# Protein ApaG and an Antibody Fv, One Candidate at a Time

The target is the bacterial protein ApaG, and the binder is an antibody Fv. No laboratory measurement supports any structure or binding outcome described here; all of them are computed predictions.

Target, ApaG: MHTTDSQPSARPDTPPDIEVIAVPTFLAQHSDVTQNRFVFAYSITLHNRGHEAARLLERHWIITHADGQTEVVRGPGVVGEQPLLEPGASYTYSSGAVIPTPVGTMHGDYLFVRANGERFTVPIPSFTLSIPRVLH

Starting binder, heavy (H:) and light (L:) variable domains: VH: EVQLQESGPSLVKPSQTLSLTCSVTGDSIAANYWSWIRKFPGNKLEYMGYILFDGITMYHPSLKSRISITRDTSKNQHYLQLSSVTTEDTATYYCANDELEYWGEGTLVTVSA VL: DIVLTQSPATLSVTPGDSVSLSCRASQSVDNFLHWYQQKSHESPRLLIKYATESVSGIPSRFSGSGSGTDFTLSINSVETEDFGMYFCQQDKKFPWTFGGGTKLEIK

Predicted starting complex, target first:
Amino acid sequence: MHTTDSQPSARPDTPPDIEVIAVPTFLAQHSDVTQNRFVFAYSITLHNRGHEAARLLERHWIITHADGQTEVVRGPGVVGEQPLLEPGASYTYSSGAVIPTPVGTMHGDYLFVRANGERFTVPIPSFTLSIPRVLH
Amino acid sequence: EVQLQESGPSLVKPSQTLSLTCSVTGDSIAANYWSWIRKFPGNKLEYMGYILFDGITMYHPSLKSRISITRDTSKNQHYLQLSSVTTEDTATYYCANDELEYWGEGTLVTVSA
Amino acid sequence: DIVLTQSPATLSVTPGDSVSLSCRASQSVDNFLHWYQQKSHESPRLLIKYATESVSGIPSRFSGSGSGTDFTLSINSVETEDFGMYFCQQDKKFPWTFGGGTKLEIK
């Protein structure tokens, strides 16, 4: 029973117009475990499944470390770009995150705008940043 | 740090074109979008429009027939032109960045016969 | 156009008081509501973005709450430098609009 879980922001049977796929990778060669420095790359694919073009304006990330501390990153664009996604188009970029724990999570949203000036957000599903278990 | 500075004439006659320059330092106008806002006597603020990094513009509907926002990325400047001005266009004009976090100092433009 | 109605129009307080300023939107703007301070002869200064998010360099006594149509800017223990005009601004739907402002003045 979820009477206290009062307001999901979106219905499960209505997919977002813009699909977000995130693929993280641990970068062992850029990390320093002795200094608690864990470097990850993540590849983001944005796919416009809608019938209207939309332009990405801002990114908003919430990064949670295994110790429970959080970092918030908000800024214009992604990798210096604010791509226009035509209907059916995809845009893929890569970026990085450095966290002080071997495990963490990322989630957030992207801010988009339509040609008529209406703004909307697209959630980024939570994904895990984790070192491979075999790296003892 | 992003800094913005408006420049242009402070007095314009009715029916003329108001032309202002916004000079940006500390960030490139080849990214994001850049805004013009004005504040009328009596503290009424109006968002006039923006120009995206790729040159696409969005204008307040009431100004669409008279407004032009342009840019020169080599000078890191963007420009406001407002044609056919009347005394109702007397205001302090500001430029600002995309989040409206950094504003220029503002320039008072008086339209007087 | 989305109309933002701010109340009260003027708020007279003594330094040290805690106050709340209201902004009501004519239709939902989700969290696309931002708060600005403007003192005499100065440019607007962003205080709170996206209804509740802090802005770097802004004192922690400023906080924002609300979503949809009803928004509040709170100032905990007003200081003398806080007197001036406060505006809300929406960027959910173009044209983007500002509220009429609340003047915060010394009692």
């Amino acid at each position: 029973m979820h009477t206290t879980d009062s307001q999901p922001s979106a219905r499960p049977d209505t997919p977002p117009d813009i699909e977000v796929i995130a693929v993280p990778t641990f970068l062992a060669q850029h990390s320093d475990v002795t200094q608690n420095r864990f470097v990850f790359a993540y590849s983001i694919t944005l796919h416009n499944r809608g019938h209207e073009a939309a332009r990405l304006l801002e990114r908003h990330w919430i990064i949670t470390h295994a110790d429970g501390q959080t970092e918030v990153v908000r800024g214009p664009g992604v990798v210096g770009e604010q791509p226009l996604l035509e209907p059916g188009a995809s845009y893929t970029y890569s970026s990085g995150a450095v966290i002080p724990t071997p495990v963490g999570t990322m989630h957030g949203d992207y801010l988009f705008v339509r040609a008529n000036g209406e703004r909307f957000t697209v959630p980024i599903p939570s994904f895990t940043l984790s070192i491979p278990r075999v790296l003892h | 740090e992003v800094q913005l500075q408006e420049s242009g004439p402070s007095l314009v006659k009715p029916s003329q074109t108001l032309s202002l320059t916004c000079s940006v330092t500390g960030d490139s106008i080849a990214a994001n979008y850049w805004s013009w806002i004005r504040k009328f006597p009596g503290n009424k603020l109006e968002y006039m429009g923006y120009i995206l990094f790729d040159g696409i513009t969005m204008y307040h509907p009431s100004l669409k027939s008279r407004i032009s926002i342009t840019r020169d990325t080599s000078k890191n400047q963007h420009y406001l032109q407002l044609s056919s001005v009347t005394t109702e266009d007397t205001a302090t004009y500001y430029c600002a960045n995309d989040e409206l976090e950094y504003w220029g100092e503002g320039t008072l433009v008086t339209v007087s016969a | 156009d989305i109309v933002l109605t701010q109340s009260p129009a003027t708020l007279s307080v003594t330094p040290g008081d805690s106050v709340s300023l209201s902004c009501r939107a004519s239709q939902s703007v989700d969290n696309f509501l931002h708060w600005y301070q403007q003192k005499s002869h100065e440019s607007p200064r962003l205080l709170i973005k996206y209804a509740t998010e802090s802005v770097s360099g802004i004192p922690s006594r400023f906080s924002g709450s609300g979503s949809g149509t009803d928004f509040t800017l709170s100032i905990n223990s007003v200081e003398t430098e806080d007197f001036g005009m406060y505006f809300c601004q929406q960027d959910k739907k173009f044209p983007w609009t500002f509220g009429g402002g609340t003047k915060l003045e010394i009692k």

Residues are numbered sequentially along each chain, not by an antibody scheme.

## L:Phe32Tyr and L:Asp91Asn

The first candidate changes two light-chain loop residues, L:Phe32Tyr in CDR-L1 and L:Asp91Asn in CDR-L3. Together they are predicted to diminish binding greatly. In the starting design, L:Phe32 lies against the target's Leu111, Arg119 and Phe120, while L:Asp91 forms a salt bridge with Arg119. The candidate has no reliable modelled interface. Tyrosine brings a polar hydroxyl to a largely greasy contact and asparagine gives up the negative charge; either could contribute, and the pair cannot be separated here. The starting design remains the running best.

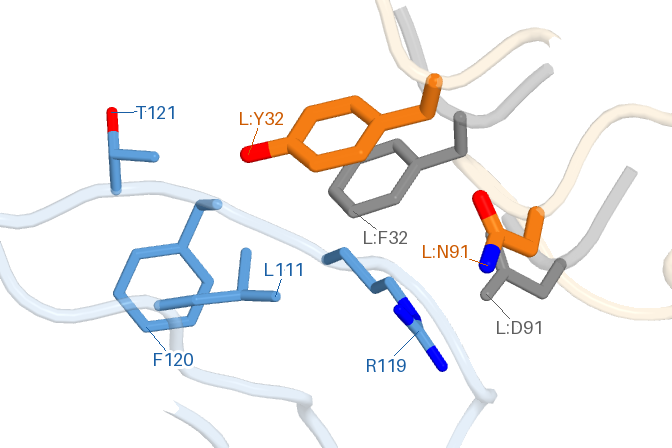
L:Phe32Tyr and L:Asp91Asn near the target's Leu111, Arg119, Phe120 and Thr121, with old side chains gray, new ones orange and target residues blue. The close-ups each come from a single predicted structure, whose polar contacts are dashed; the text follows the consensus of the predictions, so the two can differ.

## L:Phe32Asp and L:Glu53Gln

This candidate pairs L:Phe32Asp with L:Glu53Gln in CDR-L2. The calculation strongly disfavors it. L:Phe32 again starts against Leu111, Arg119 and Phe120 of the target, and L:Glu53 starts in a salt bridge with the target's Arg74. The model does not settle on a trustworthy arrangement for the replacements. A likely factor is that aspartate puts a charge where an aromatic ring met nonpolar side chains, though the loss of charge at L:53 may matter too. Neither mutation is kept.

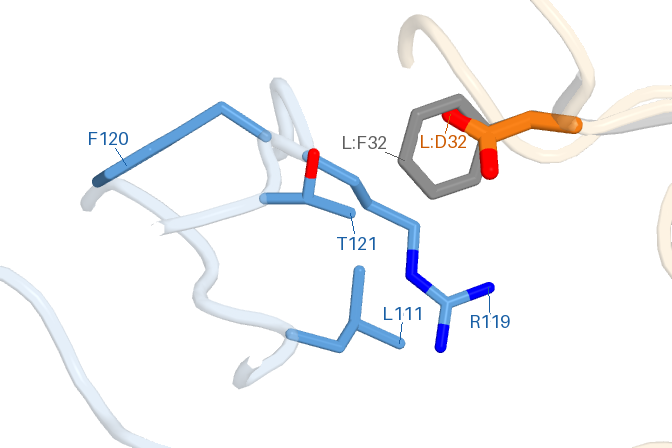
L:Phe32Asp, laid onto the earlier design's pose, near the target's Leu111, Arg119, Phe120 and Thr121.

## H:Glu99Gln and L:Asp91Phe

Here H:Glu99Gln in CDR-H3 joins L:Asp91Phe in CDR-L3. The combination is predicted to be deleterious. H:Glu99 sits against the target's Glu58, an uncomfortable meeting of two negative charges, whereas L:Asp91 is well matched to the positive Arg119. Glutamine removes the repulsion, but phenylalanine also removes the salt bridge and adds a bulky ring. The second change may outweigh the first; with no dependable pose, that stays an inference. The running best is unchanged.

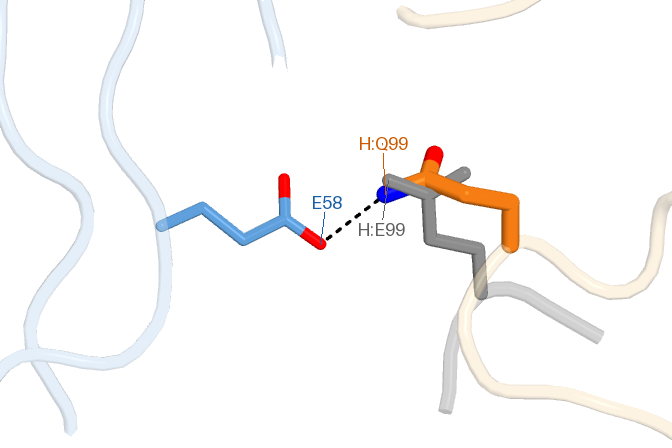
H:Glu99Gln beside the target's Glu58.

## H:Tyr33Trp, H:Tyr50Glu, H:Asp98Leu and L:Phe32Thr

Four mutations arrive together: H:Tyr33Trp in CDR-H1, H:Tyr50Glu in CDR-H2, H:Asp98Leu in CDR-H3 and L:Phe32Thr in CDR-L1. Binding is predicted to diminish. In the running best, H:Tyr33 rests on the target's Leu57 and hydrogen-bonds to Arg119, and L:Phe32 covers Leu111, Arg119 and Phe120. H:Tyr50 and H:Asp98 make only slight contact, with Val113 and Pro76 respectively. The new interface is too uncertain to read. Threonine is much smaller than phenylalanine and has no ring, so lost coverage at L:32 is one plausible cause among four. All four are dropped.

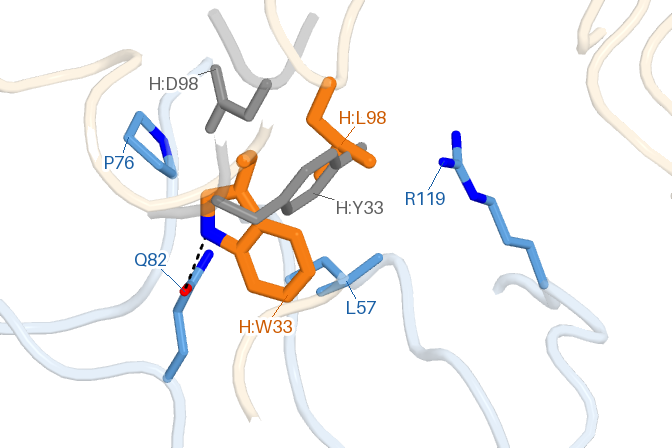
H:Tyr33Trp and H:Asp98Leu near the target's Leu57, Pro76, Gln82 and Arg119.

## H:Asn32Tyr and H:Asp54Trp

The next candidate carries H:Asn32Tyr in CDR-H1 and H:Asp54Trp in CDR-H2. It is predicted to be strongly deleterious. H:Asn32 touches the target's Pro76, and its backbone hydrogen-bonds to Gln82. H:Asp54 forms a salt bridge with the target's Arg55, which a neutral tryptophan cannot do. That lost charge pairing probably hurts, but tyrosine's extra bulk at H:32 could also contribute, and the model offers no firm contacts to decide between them. The running best keeps both original residues.

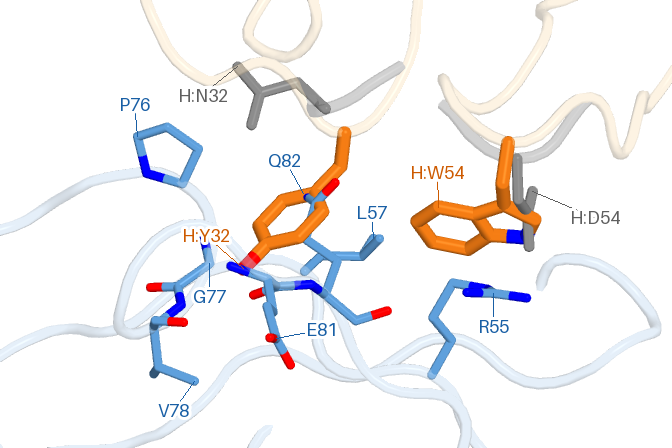
H:Asn32Tyr and H:Asp54Trp, laid onto the earlier design's pose, near the target's Arg55, Leu57, Pro76 and Gln82.

## H:Leu52Phe and L:Phe94Tyr

This pair puts H:Leu52Phe in CDR-H2 and L:Phe94Tyr in CDR-L3. The calculation disfavors it. H:Leu52 initially lies along the target's Arg55, and L:Phe94 covers Gly117. Both replacements remain aromatic or greasy in part, so loss of hydrophobic character alone is not an obvious explanation. Phenylalanine is larger than leucine and may fit poorly, but the new contacts are not predicted clearly enough to test that. Neither change is carried forward.

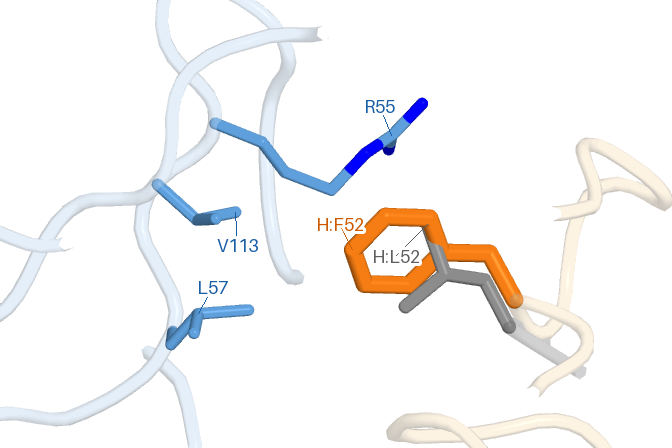
H:Leu52Phe near the target's Arg55, Leu57 and Val113.

## H:Phe53Tyr and L:Asp91Asn

H:Phe53Tyr in CDR-H2 is combined with L:Asp91Asn, seen earlier beside a different mutation. The pair is predicted to be neutral. H:Tyr53 still lies against the target's Gln82, as phenylalanine did, and L:Asn91 still touches Arg119 although the salt bridge is gone. The retained contacts may explain the level result. It also makes L:Phe32Tyr the stronger suspect in the first candidate, though a small gain at one position could be hiding a loss at the other. With no improvement, the running best stands.

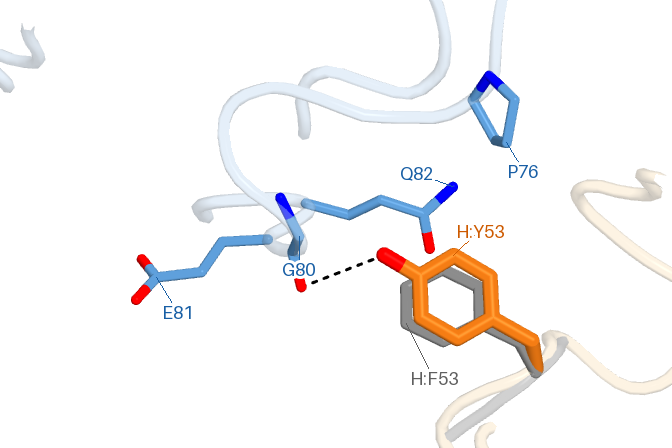
H:Phe53Tyr near the target's Pro76, Gly80, Glu81 and Gln82, with the old binder laid onto the new pose.

## L:Phe32Gln and L:Tyr50His

Two light-chain mutations, L:Phe32Gln in CDR-L1 and L:Tyr50His in CDR-L2, make up this candidate. It is predicted to diminish binding greatly. L:Phe32 supplies the aromatic contact with Leu111, Arg119 and Phe120, while L:Tyr50 hydrogen-bonds to the target's Glu58 and lies against Arg74. Glutamine is polar and lacks a ring, a poor substitute beside Leu111 and Phe120. Histidine's share of the loss is unknown, since the interface is not modelled with confidence. Both original residues stay.

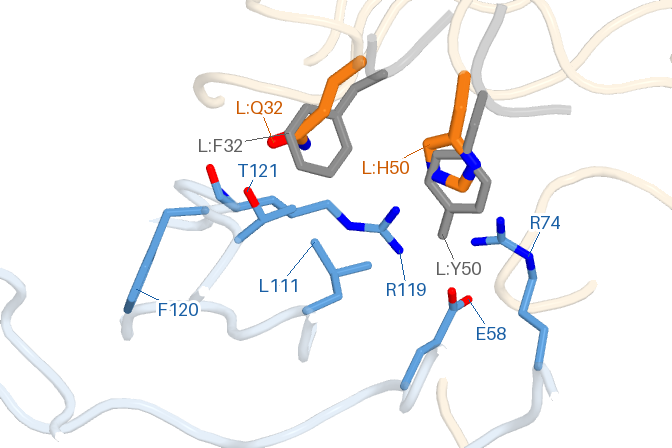
L:Phe32Gln and L:Tyr50His near the target's Glu58, Arg74, Leu111, Arg119 and Phe120.

## H:Asn32Asp and L:Trp96Phe

This candidate makes H:Asn32Asp in CDR-H1 and L:Trp96Phe in CDR-L3. It is predicted to boost binding by a large margin. H:Asp32 still touches the target's Pro76 but loses the backbone hydrogen bond to Gln82; L:Phe96 keeps tryptophan's contact with Arg119. Elsewhere, H:Leu52 gains Leu57 and H:Phe53 gains Pro76 and Gly80, while L:Tyr50 loses its hydrogen bond to Glu58. The added nonpolar contact may help, but the contacts do not show which mutation brings it about. Both are carried forward in a new running best.

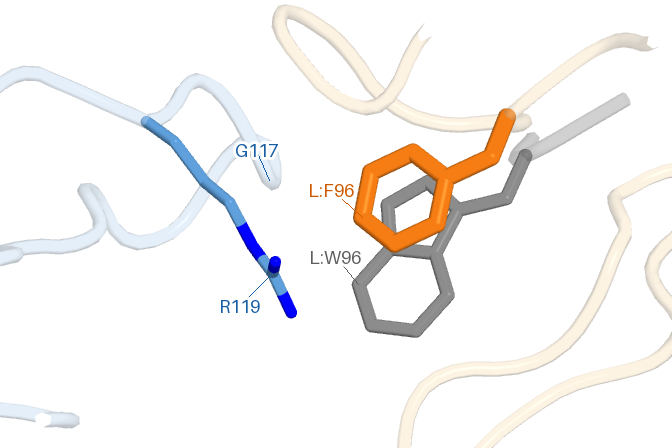
L:Trp96Phe near the target's Gly117 and Arg119.

## H:Leu52Ile and L:Phe94Arg

Built on the new running best, this candidate has H:Leu52Ile in CDR-H2 and L:Phe94Arg in CDR-L3. The calculation strongly disfavors it. H:Leu52 now contacts the target's Arg55 and Leu57; L:Phe94 covers Gly117 and shares a backbone-to-backbone hydrogen bond with it. Arginine replaces a nonpolar ring with a long, charged chain, which probably suits this spot poorly. Isoleucine is a gentler change, but its own effect cannot be isolated, and no credible pose emerges. The mutations are not kept.

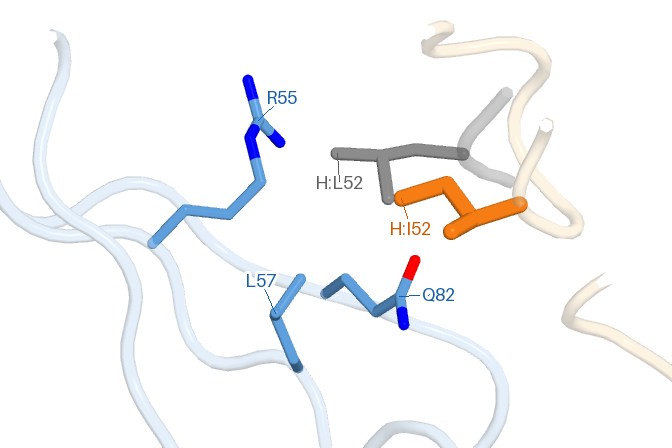
H:Leu52Ile near the target's Arg55, Leu57 and Gln82.

## H:Asp32Gly, L:Tyr50Phe, L:Glu53Asp and L:Asp91Glu

The four mutations here are H:Asp32Gly in CDR-H1, L:Tyr50Phe and L:Glu53Asp in CDR-L2, and L:Asp91Glu in CDR-L3. Together they are predicted to be strongly deleterious. In the running best, H:Asp32 touches Pro76, L:Tyr50 lies on Arg74, and L:Glu53 and L:Asp91 form salt bridges with the target's Arg74 and Arg119. Both acidic swaps preserve charge but alter side-chain length, so reach may matter as well as sign. The uncertain model cannot assign the loss to any one position. None is carried forward.

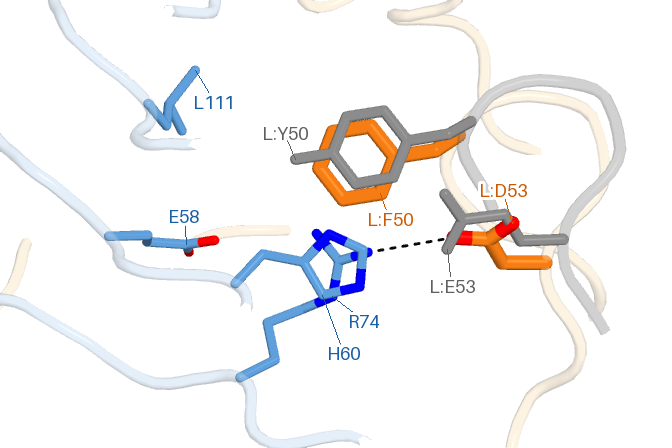
L:Tyr50Phe and L:Glu53Asp near the target's Glu58, His60, Arg74 and Leu111.

## H:Asp98Gly and H:Glu99Ala

Two neighbors in CDR-H3 change, H:Asp98Gly and H:Glu99Ala. The result is predicted to be highly beneficial. Both original side chains are negative and lie close to the target's Glu58, which is negative too. Glycine makes no lasting contact and alanine only grazes Glu58, so the likely advantage is relief from repulsion rather than a new bond. H:Leu52 also gains contact with Gln82. The two changes are not tested separately, but both enter the running best.

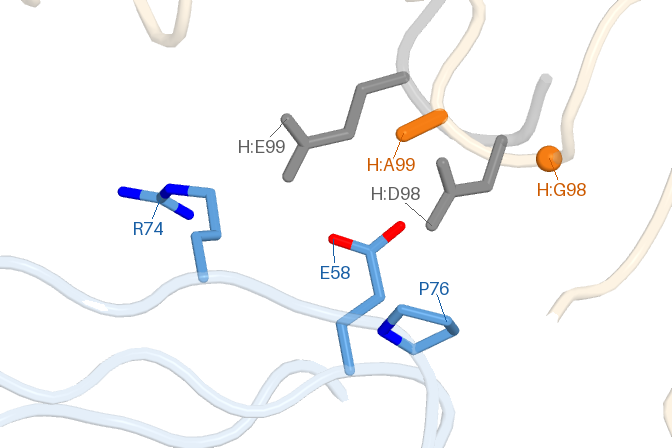
H:Glu99Ala and H:Asp98Gly near the target's Glu58, Arg74 and Pro76.

## H:Ala31Asn and L:Asn31Asp

This candidate alters H:Ala31Asn in CDR-H1 and L:Asn31Asp in CDR-L1. The calculation sees no meaningful change in binding. H:31 only grazes the target's Pro76 before and after, and L:31 has no lasting target contact in either version. Their position at the margin probably accounts for the flat result. The backbone hydrogen bond between L:Phe94 and Gly117 disappears, without a visible net penalty. The running best is retained.

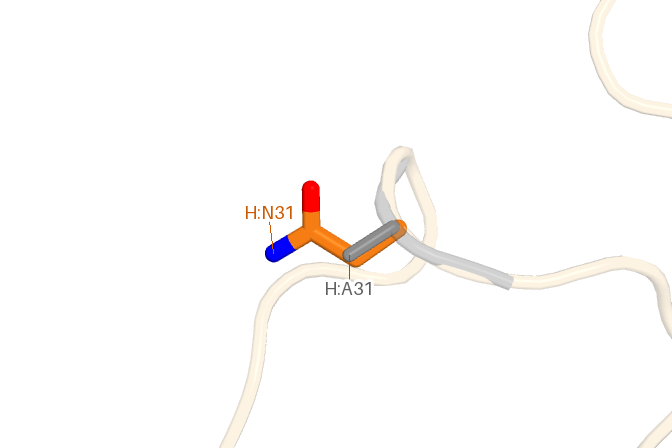
H:Ala31Asn, old and new side chains.

## H:Tyr33Glu, H:Ile56Arg, H:Met58Phe and L:Asp91Arg

Three heavy-chain mutations, H:Tyr33Glu in CDR-H1 and H:Ile56Arg and H:Met58Phe in CDR-H2, accompany L:Asp91Arg in CDR-L3. Binding is predicted to fall sharply. H:Tyr33 now hydrogen-bonds to the target's Glu58 and rests on Glu58 and Pro76, while L:Asp91 pairs with Arg119. H:Ile56 and H:Met58 sit at the edges, near Arg55 and near Ala115 and Gly117. The new charges set glutamate near Glu58 and arginine near Arg119, so like-charge repulsion is a reasonable suspect, though the pose is unreliable. All four are discarded.

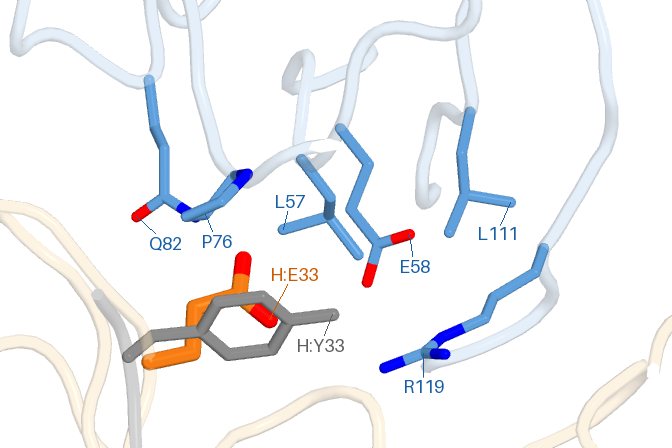
H:Tyr33Glu, laid onto the earlier design's pose, near the target's Leu57, Glu58, Pro76 and Arg119.

## H:Ala31Asn, H:Glu101Asp, L:Asp30Glu and L:Phe94Trp

The last candidate combines H:Ala31Asn in CDR-H1, H:Glu101Asp in CDR-H3, L:Asp30Glu in CDR-L1 and L:Phe94Trp in CDR-L3. It is predicted to boost binding. H:31 still only grazes Pro76, and H:101 and L:30 have no lasting target contact before or after. L:Trp94 keeps the cover over Gly117 but loses the backbone hydrogen bond there. Its larger aromatic surface may help, yet the four are not separated. All are carried forward, making this the final running best and the best design overall.

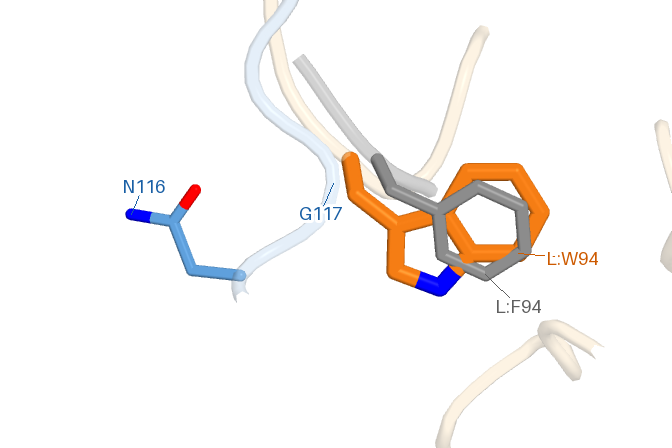
L:Phe94Trp near the target's Asn116 and Gly117.

Final binder, heavy and light variable domains: VH: EVQLQESGPSLVKPSQTLSLTCSVTGDSIANDYWSWIRKFPGNKLEYMGYILFDGITMYHPSLKSRISITRDTSKNQHYLQLSSVTTEDTATYYCANGALDYWGEGTLVTVSA VL: DIVLTQSPATLSVTPGDSVSLSCRASQSVENFLHWYQQKSHESPRLLIKYATESVSGIPSRFSGSGSGTDFTLSINSVETEDFGMYFCQQDKKWPFTFGGGTKLEIK

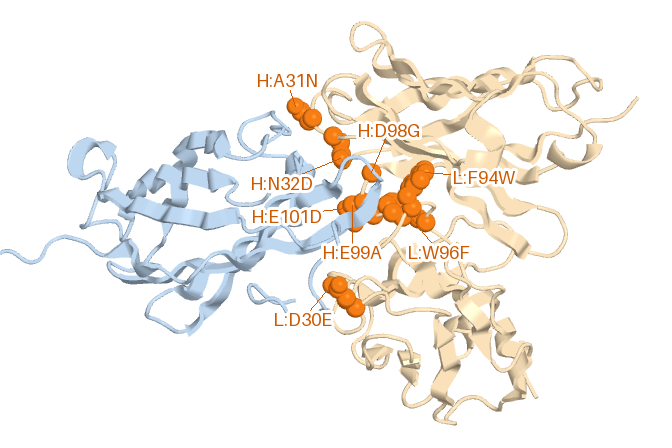
The whole final complex, with the target pale blue, the binder pale orange and the side chains that differ from the start as orange spheres.

## What ApaG wants from a binder

The predictions favor a binder that matches charge around a nonpolar core. On the light chain, phenylalanine at L:32 covers Leu111, Arg119 and Phe120; tyrosine, aspartate, threonine and glutamine all appear in losing candidates, always with companions. Aromatic residues also suit L:94 and L:96, where tryptophan and phenylalanine end up, although tyrosine at L:94 sits in a losing pair.

Acidic residues suit H:54, L:53 and L:91, facing the target's Arg55, Arg74 and Arg119. The evidence at L:91 is mixed: asparagine is tolerated in one pair, while phenylalanine, glutamate and arginine all accompany losses. L:Lys92, never varied, pairs with Glu118 and also bonds to Arg119's backbone.

On the heavy chain, the calculations favor keeping tyrosine at H:33 and leucine at H:52, while H:53 appears to accept either phenylalanine or tyrosine. Aspartate at H:32 comes with a large predicted gain, but alongside L:Trp96Phe, so its own worth is unproven.

Near Glu58, the predictions favor small, neutral residues at H:98 and H:99 over acidic ones. The main things to avoid are negative charge facing Glu58, positive charge facing the arginines, and polar replacements for the ring at L:32.